Student: The target is a chromate resistance protein from an Acidobacteriota bacterium.

Target sequence: MKKQYLNRSWVTRPRPGIDRVSSAWLIRRFIDPNAKFVFSDDPKRHPDAIPFDMFQAGGFGHRGEDCTFENLRKEFAIRDPKVATLAEIIHDADLADEKFGQGEGLGLDRVLIGWAQQGISDEELLRRGMELIDGLYHSSM

Starting minibinder: MEKIVEELVKMVKAAIKKEKLTLAESFDLIRKEVPKYVEENPELFPGKDIYLVADILRKRVNREIYLYFEENGGKYPQ

Backbone model:
Amino acid sequence: MKKQYLNRSWVTRPRPGIDRVSSAWLIRRFIDPNAKFVFSDDPKRHPDAIPFDMFQAGGFGHRGEDCTFENLRKEFAIRDPKVATLAEIIHDADLADEKFGQGEGLGLDRVLIGWAQQGISDEELLRRGMELIDGLYHSSM
Amino acid sequence: MEKIVEELVKMVKAAIKKEKLTLAESFDLIRKEVPKYVEENPELFPGKDIYLVADILRKRVNREIYLYFEENGGKYPQ
Repeated sequence: MKKQYLNRSWVTRPRPGIDRVSSAWLIRRFIDPNAKFVFSDDPKRHPDAIPFDMFQAGGFGHRGEDCTFENLRKEFAIRDPKVATLAEIIHDADLADEKFGQGEGLGLDRVLIGWAQQGISDEELLRRGMELIDGLYHSSM
Repeated sequence: MEKIVEELVKMVKAAIKKEKLTLAESFDLIRKEVPKYVEENPELFPGKDIYLVADILRKRVNREIYLYFEENGGKYPQ
């Protein structure tokens, strides 16, 4: 349906935390299965890439009280109930307002911060983080 | 740094009062101003990754500003 978003590069800021990692997971699973992810502080270096969670205009990002994961979920009308639950978890971890009372994301975000402080590359942070989000997505009890 | 968080929160509260900002507008301000503060004051963060520091500070300031709105009636300003 959204063919303009297939087989694309997607660019975001270095040192991805929980919102950008989960957004990348959402993109690859529900939006662009062949997505390629690029890290840069300047989206002009990647003019053909779609920005997500960057400070410049264009692309997808925080919108008011919504984090980037929430913005993407809404823009692509992703109605999976497990994704809806993830959106609450990511929101509370990234916006830090505890609006939904979902605590799982804080711990995962702290792991990502710890790995970044150990010098783990942005690409490996993304790879590891997407595995965590995928596990969280499948964590039906 | 606790004192840095206190300074940023003070700045954001002053803007909220002056401009009558909503929570959403306050989050937008925080997202813009915290990375700028870190870039303009690198001596306060020796040996720290500026991208990580900015994200950590943003989340802490967001939390304090959310609590500020909750203390002032539990509703967002109109």

All structures and binding effects here come from modeling and have not been tested experimentally.

What does Y51F do to the binder?

Tutor: Y51, in helix 3, lies against target P14, R15 and D41, hydrogen bonding to D41. Predicted binding is about the same. Phenylalanine keeps those neighbors without the bond, so the hydroxyl seems dispensable. The parent sequence stays.

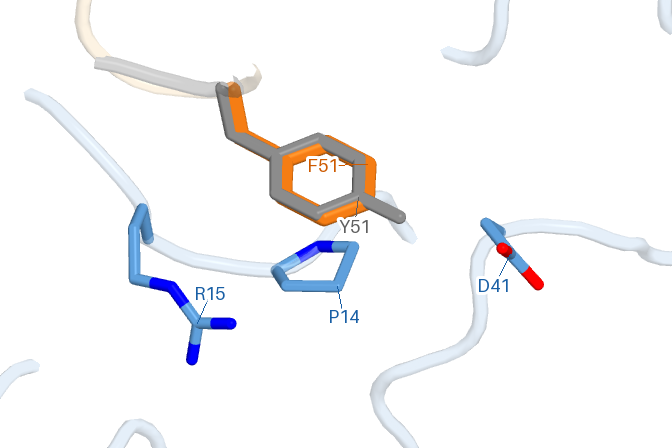
Y51F beside target P14, R15 and D41, with the old side chain gray, the new one orange and target residues blue. Only one of the repeated predictions is pictured each time, with dashes for its possible hydrogen bonds; the discussion ignores those that don't recur across predictions.

Student: What about F27Y?

Tutor: F27, in helix 2, touches target L95. The mutation brings a predicted gain and enters the parent sequence. Tyrosine also reaches target E65 and D97, hydrogen bonding to D97. A ring with a polar group may suit these acidic surroundings.

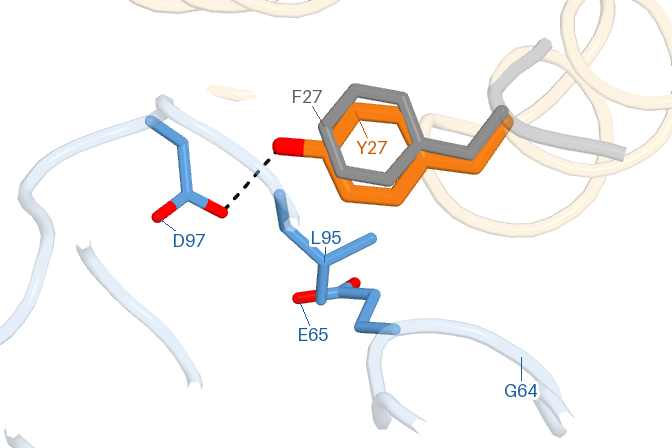
F27Y with target G64, E65, L95 and D97.

Student: And A54V?

Tutor: A54, in helix 3, has no consistent target contact. This design is predicted to bind better and becomes the parent sequence. Valine reaches target F55, probably adding hydrophobic contact where alanine falls short.

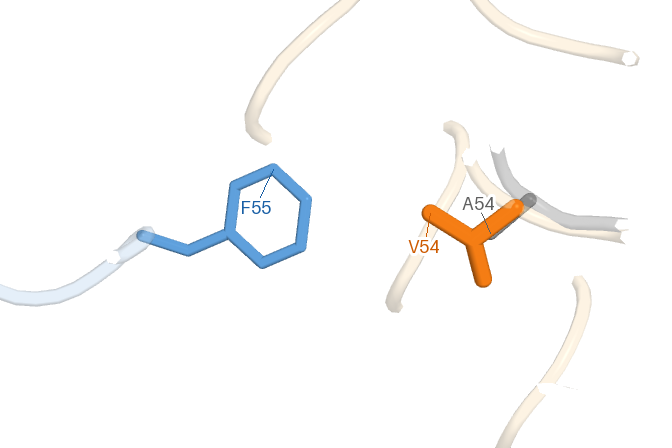
A54V beside target F55.

Student: How does D55Q fare?

Tutor: Binder D55, in helix 3, forms salt bridges with target R13 and R20. The result is a large predicted loss, so D55 stays. The design cannot be placed reliably on the target, probably because neutral glutamine cannot balance the arginines' charge.

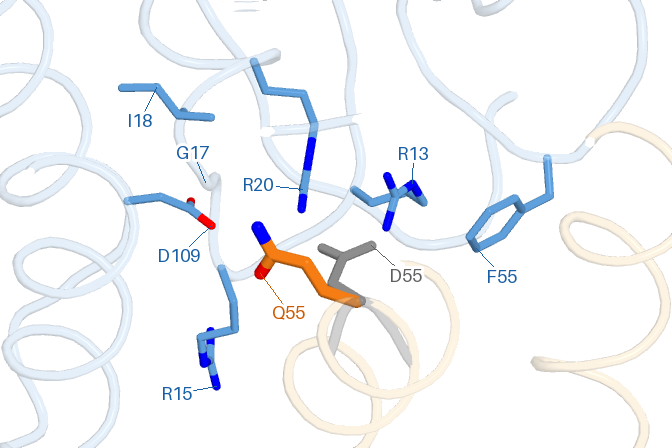
D55Q laid onto the parent sequence's pose, near target R13, R15, R20 and D109.

Student: What happens with R63G?

Tutor: Binder R63, in helix 3, touches target A96, hydrogen bonds to the D97 backbone and forms a salt bridge with E98. Predicted binding hardly changes, and the parent sequence stands. Glycine only grazes target L95 and A96, suggesting that arginine's contacts add little overall.

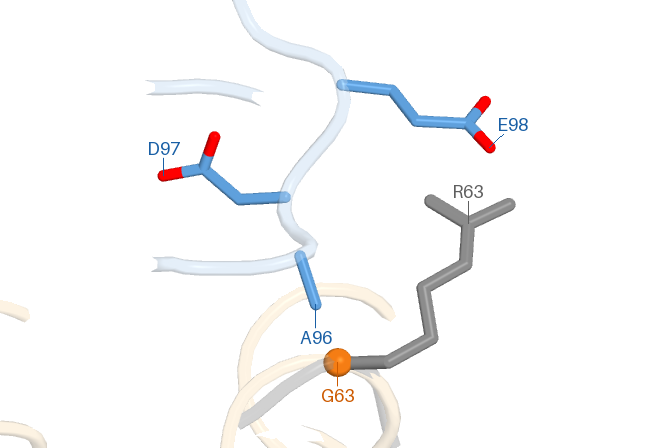
R63G with target A96, D97 and E98.

Student: What does A24I do?

Tutor: A24, in helix 2, rests against target G64. The mutation is predicted to weaken binding and is dropped. Isoleucine adds contact with target E65, but binder L23 loses E65, Y27 loses target L95, and binder R63 loses its bond to D97 while touching E98 more. The branched bulk may nudge neighbors out of place.

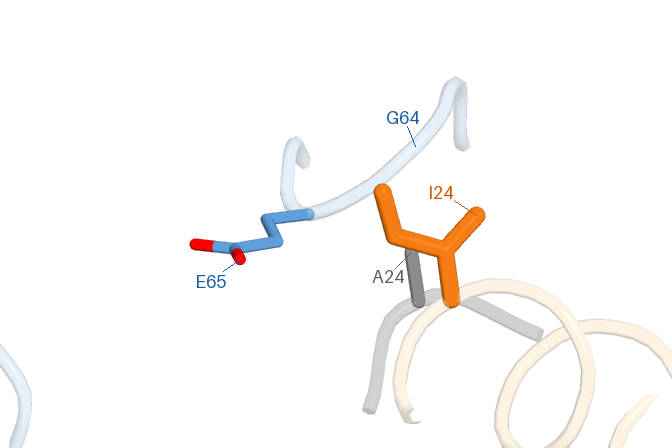
A24I beside target G64 and E65.

Student: And A24G?

Tutor: This trims the alanine facing target G64. Predicted binding is level, so A24 remains. Glycine just brushes target G64 and E65, so the methyl group seems to contribute little.

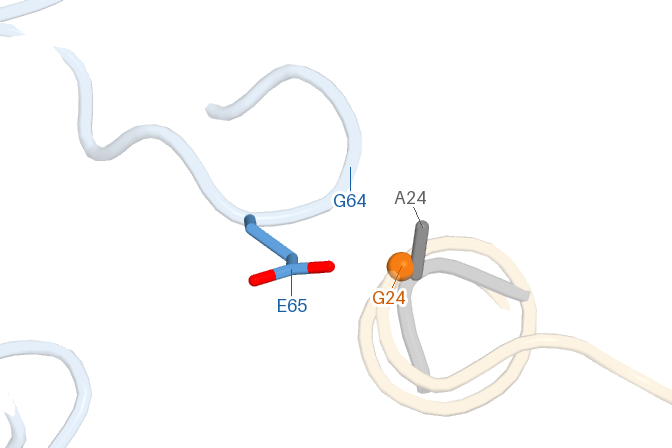
A24G beside target G64 and E65.

Student: What about L52F?

Tutor: L52, in helix 3, touches target R15 and A116. This design is predicted to bind much worse, and leucine stays. The ring additionally reaches target I113 and Q117, but binder P35, D49 and Y51 lose close contact with target F55, R15 and D41, respectively. Binder D55 also ends up near the like-charged target D109. The larger side chain probably shifts the whole fit.

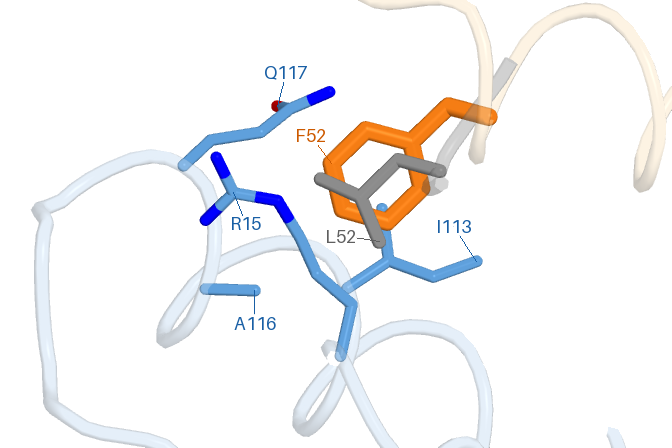
L52F among target R15, I113, A116 and Q117.

Student: How does Y27H compare?

Tutor: Y27 contacts target E65, L95 and D97, with a hydrogen bond to D97. There is no clear predicted change, so tyrosine is retained. Histidine touches L95 and D97 without that bond, while nearby contacts rearrange. The bond alone therefore may not explain tyrosine's advantage over phenylalanine.

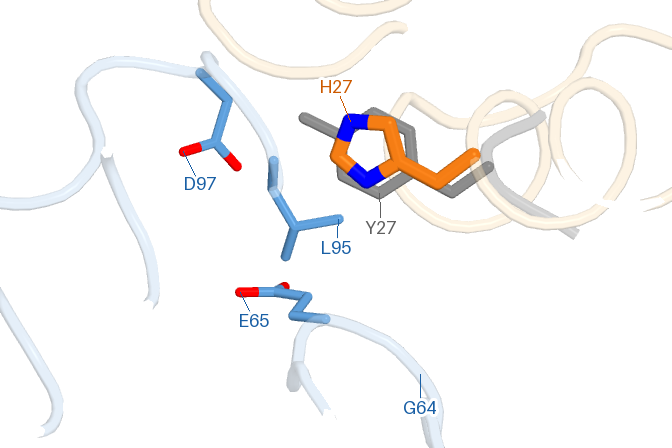
Y27H with target G64, E65, L95 and D97.

Student: What does R31Y do?

Tutor: R31, in helix 2, touches and hydrogen bonds to target H62. The mutation is predicted to strengthen binding and joins the parent sequence. Tyrosine lies against target F55 and H62 and hydrogen bonds to D53 and the H62 backbone. Combining aromatic and polar contacts likely helps, although binder Y27 slips off target L95 and Y66 off target K99.

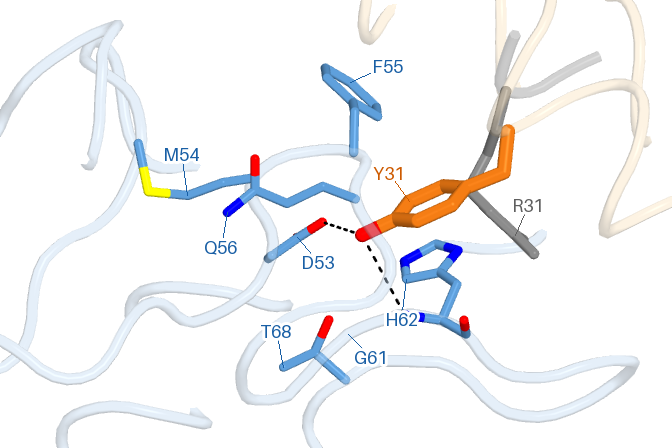
R31Y with target D53, F55 and H62.

Student: And Y51R?

Tutor: This replaces the ring lying against target P14, R15 and D41. A large predicted loss follows, and the design is set aside. No dependable binding pose emerges. Since phenylalanine is tolerated, losing the ring or placing positive charge beside target R15 is the likely cause.

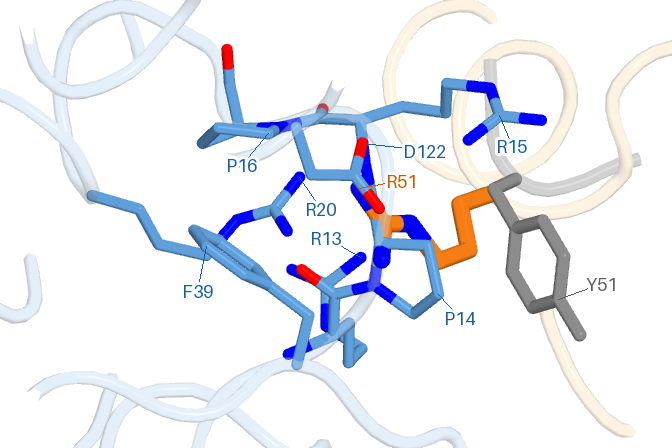
Y51R laid onto the parent sequence's pose, near target R13, P14, R15 and R20.

Student: What happens with D49Q?

Tutor: D49, in the loop before helix 3, touches target R15 and forms a salt bridge with it. The design is predicted to bind far worse, so aspartate stays. The binder adopts a different pose, with glutamine making no lasting target contact. That charge pair may help hold the binder in position.

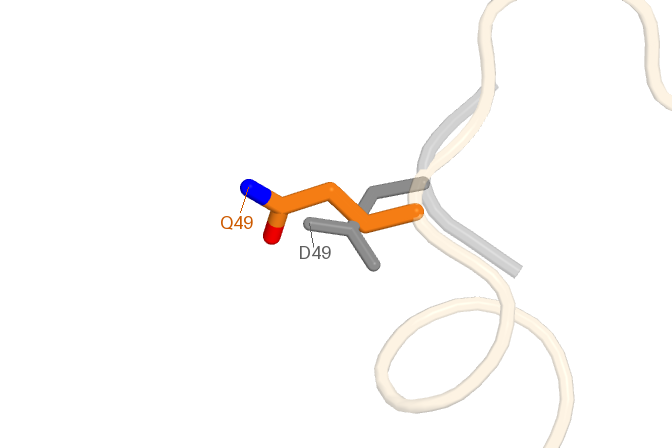
D49Q with the old binder laid onto the new pose, where no target residue is close enough to draw.

Student: What about D28E?

Tutor: D28, in helix 2, hydrogen bonds to the backbone of target G64. Predicted binding is essentially unchanged, as is the parent sequence. Glutamate keeps the bond and leans against G64, while binder Y27 loses contact there. Either acid seems to fit.

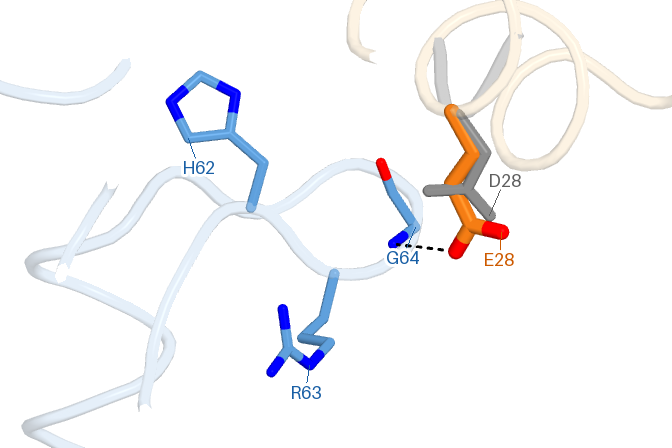
D28E near target H62, R63 and G64.

Student: And L23N?

Tutor: L23, in helix 2, touches target E65. Neither a gain nor a loss is predicted, and leucine is kept. Asparagine still touches E65, with some reshuffling elsewhere, so this position apparently need not be hydrophobic.

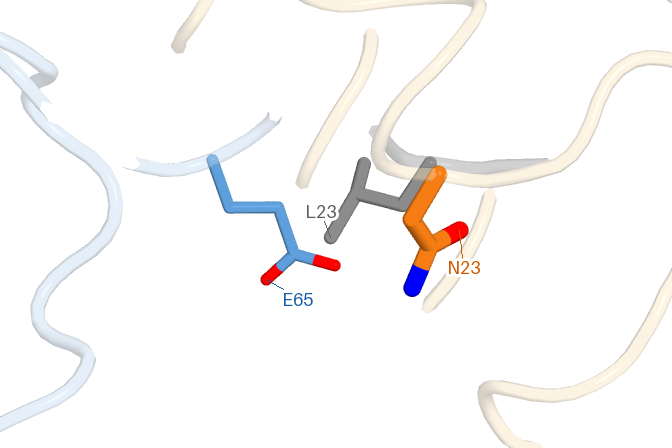
L23N beside target E65.

Student: How does R63M fare?

Tutor: It replaces the binder arginine that meets target A96, D97 and E98. Predicted binding holds steady, and the parent sequence is unaltered. Methionine only skims A96, again suggesting that the salt bridge is optional.

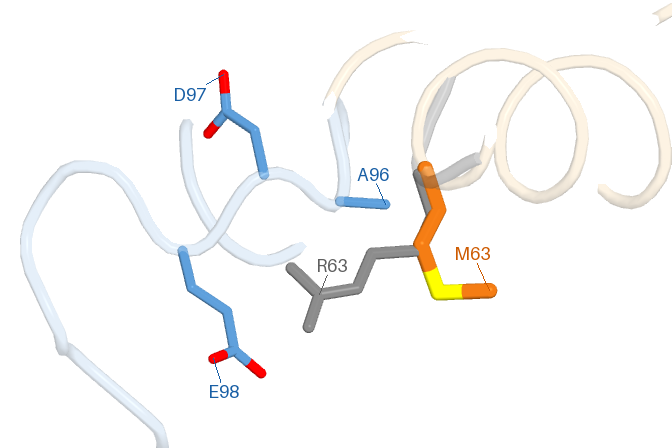
R63M with target A96, D97 and E98.

Student: And R63Q?

Tutor: The same contacts with target A96, D97 and E98 are at stake. This design is predicted to bind about as well, so arginine remains. Glutamine makes only faint contact with target L95 and A96. As with glycine and methionine, little seems to depend on this side chain.

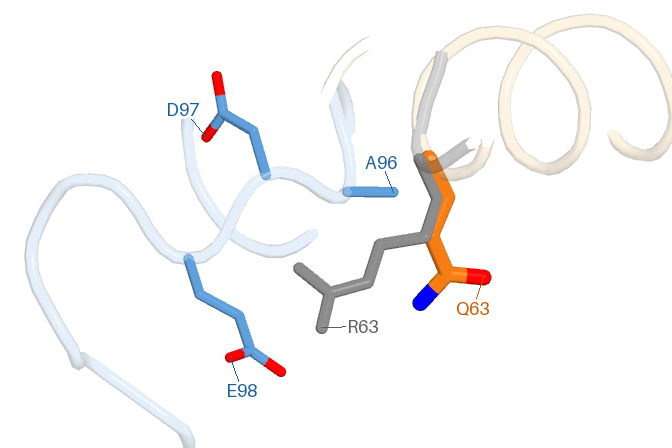
R63Q with target A96, D97 and E98.

Student: What does A24N do?

Tutor: It enlarges the alanine against target G64. Predicted binding stays similar, and alanine is kept. Asparagine touches target G64 and E65, just as isoleucine does, so isoleucine's penalty may reflect its branching near the backbone or its hydrophobicity, more than size alone.

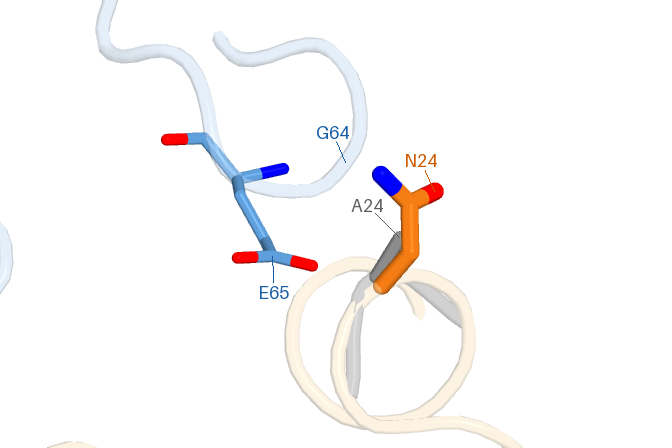
A24N beside target G64 and E65.

Student: Which design comes out best overall?

Tutor: The one carrying F27Y/R31Y/A54V. It is predicted to bind far better than the starting minibinder, and its modeled interface is well defined.

Final sequence: MEKIVEELVKMVKAAIKKEKLTLAESYDLIYKEVPKYVEENPELFPGKDIYLVVDILRKRVNREIYLYFEENGGKYPQ

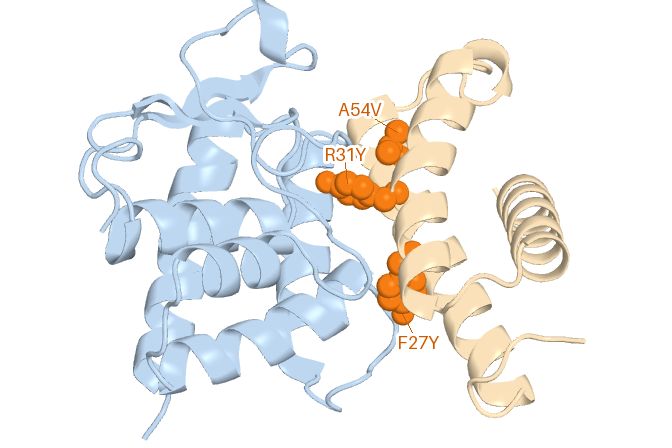
The final complex, with the target pale blue, the binder pale orange and side chains that differ from the start as orange spheres.

Student: So what does this target want from a binder?

Tutor: The predictions favor acidic side chains at binder positions 49 and 55, facing target R15 and the R13/R20 pair. Nearby, they favor an aromatic ring at 51 and leucine at 52. Around target F55, they favor valine at 54 and tyrosine at 31, which also bonds to target D53 and H62. Position 27 does well with a polar ring, tyrosine or histidine, near target D97.

Binder R58 and K59 form salt bridges with target D94 and D109, but no mutation tests their importance. Binder positions 23 and 63 tolerate the changes tried, 28 takes either acid, and 24 accepts alanine, glycine or asparagine.

The predictions argue against glutamine in place of the acids at 49 and 55, arginine at 51, phenylalanine at 52 and isoleucine at 24. Those last two touch more of the target yet are predicted to bind worse, so an added contact appears worthwhile only when the surrounding fit largely survives.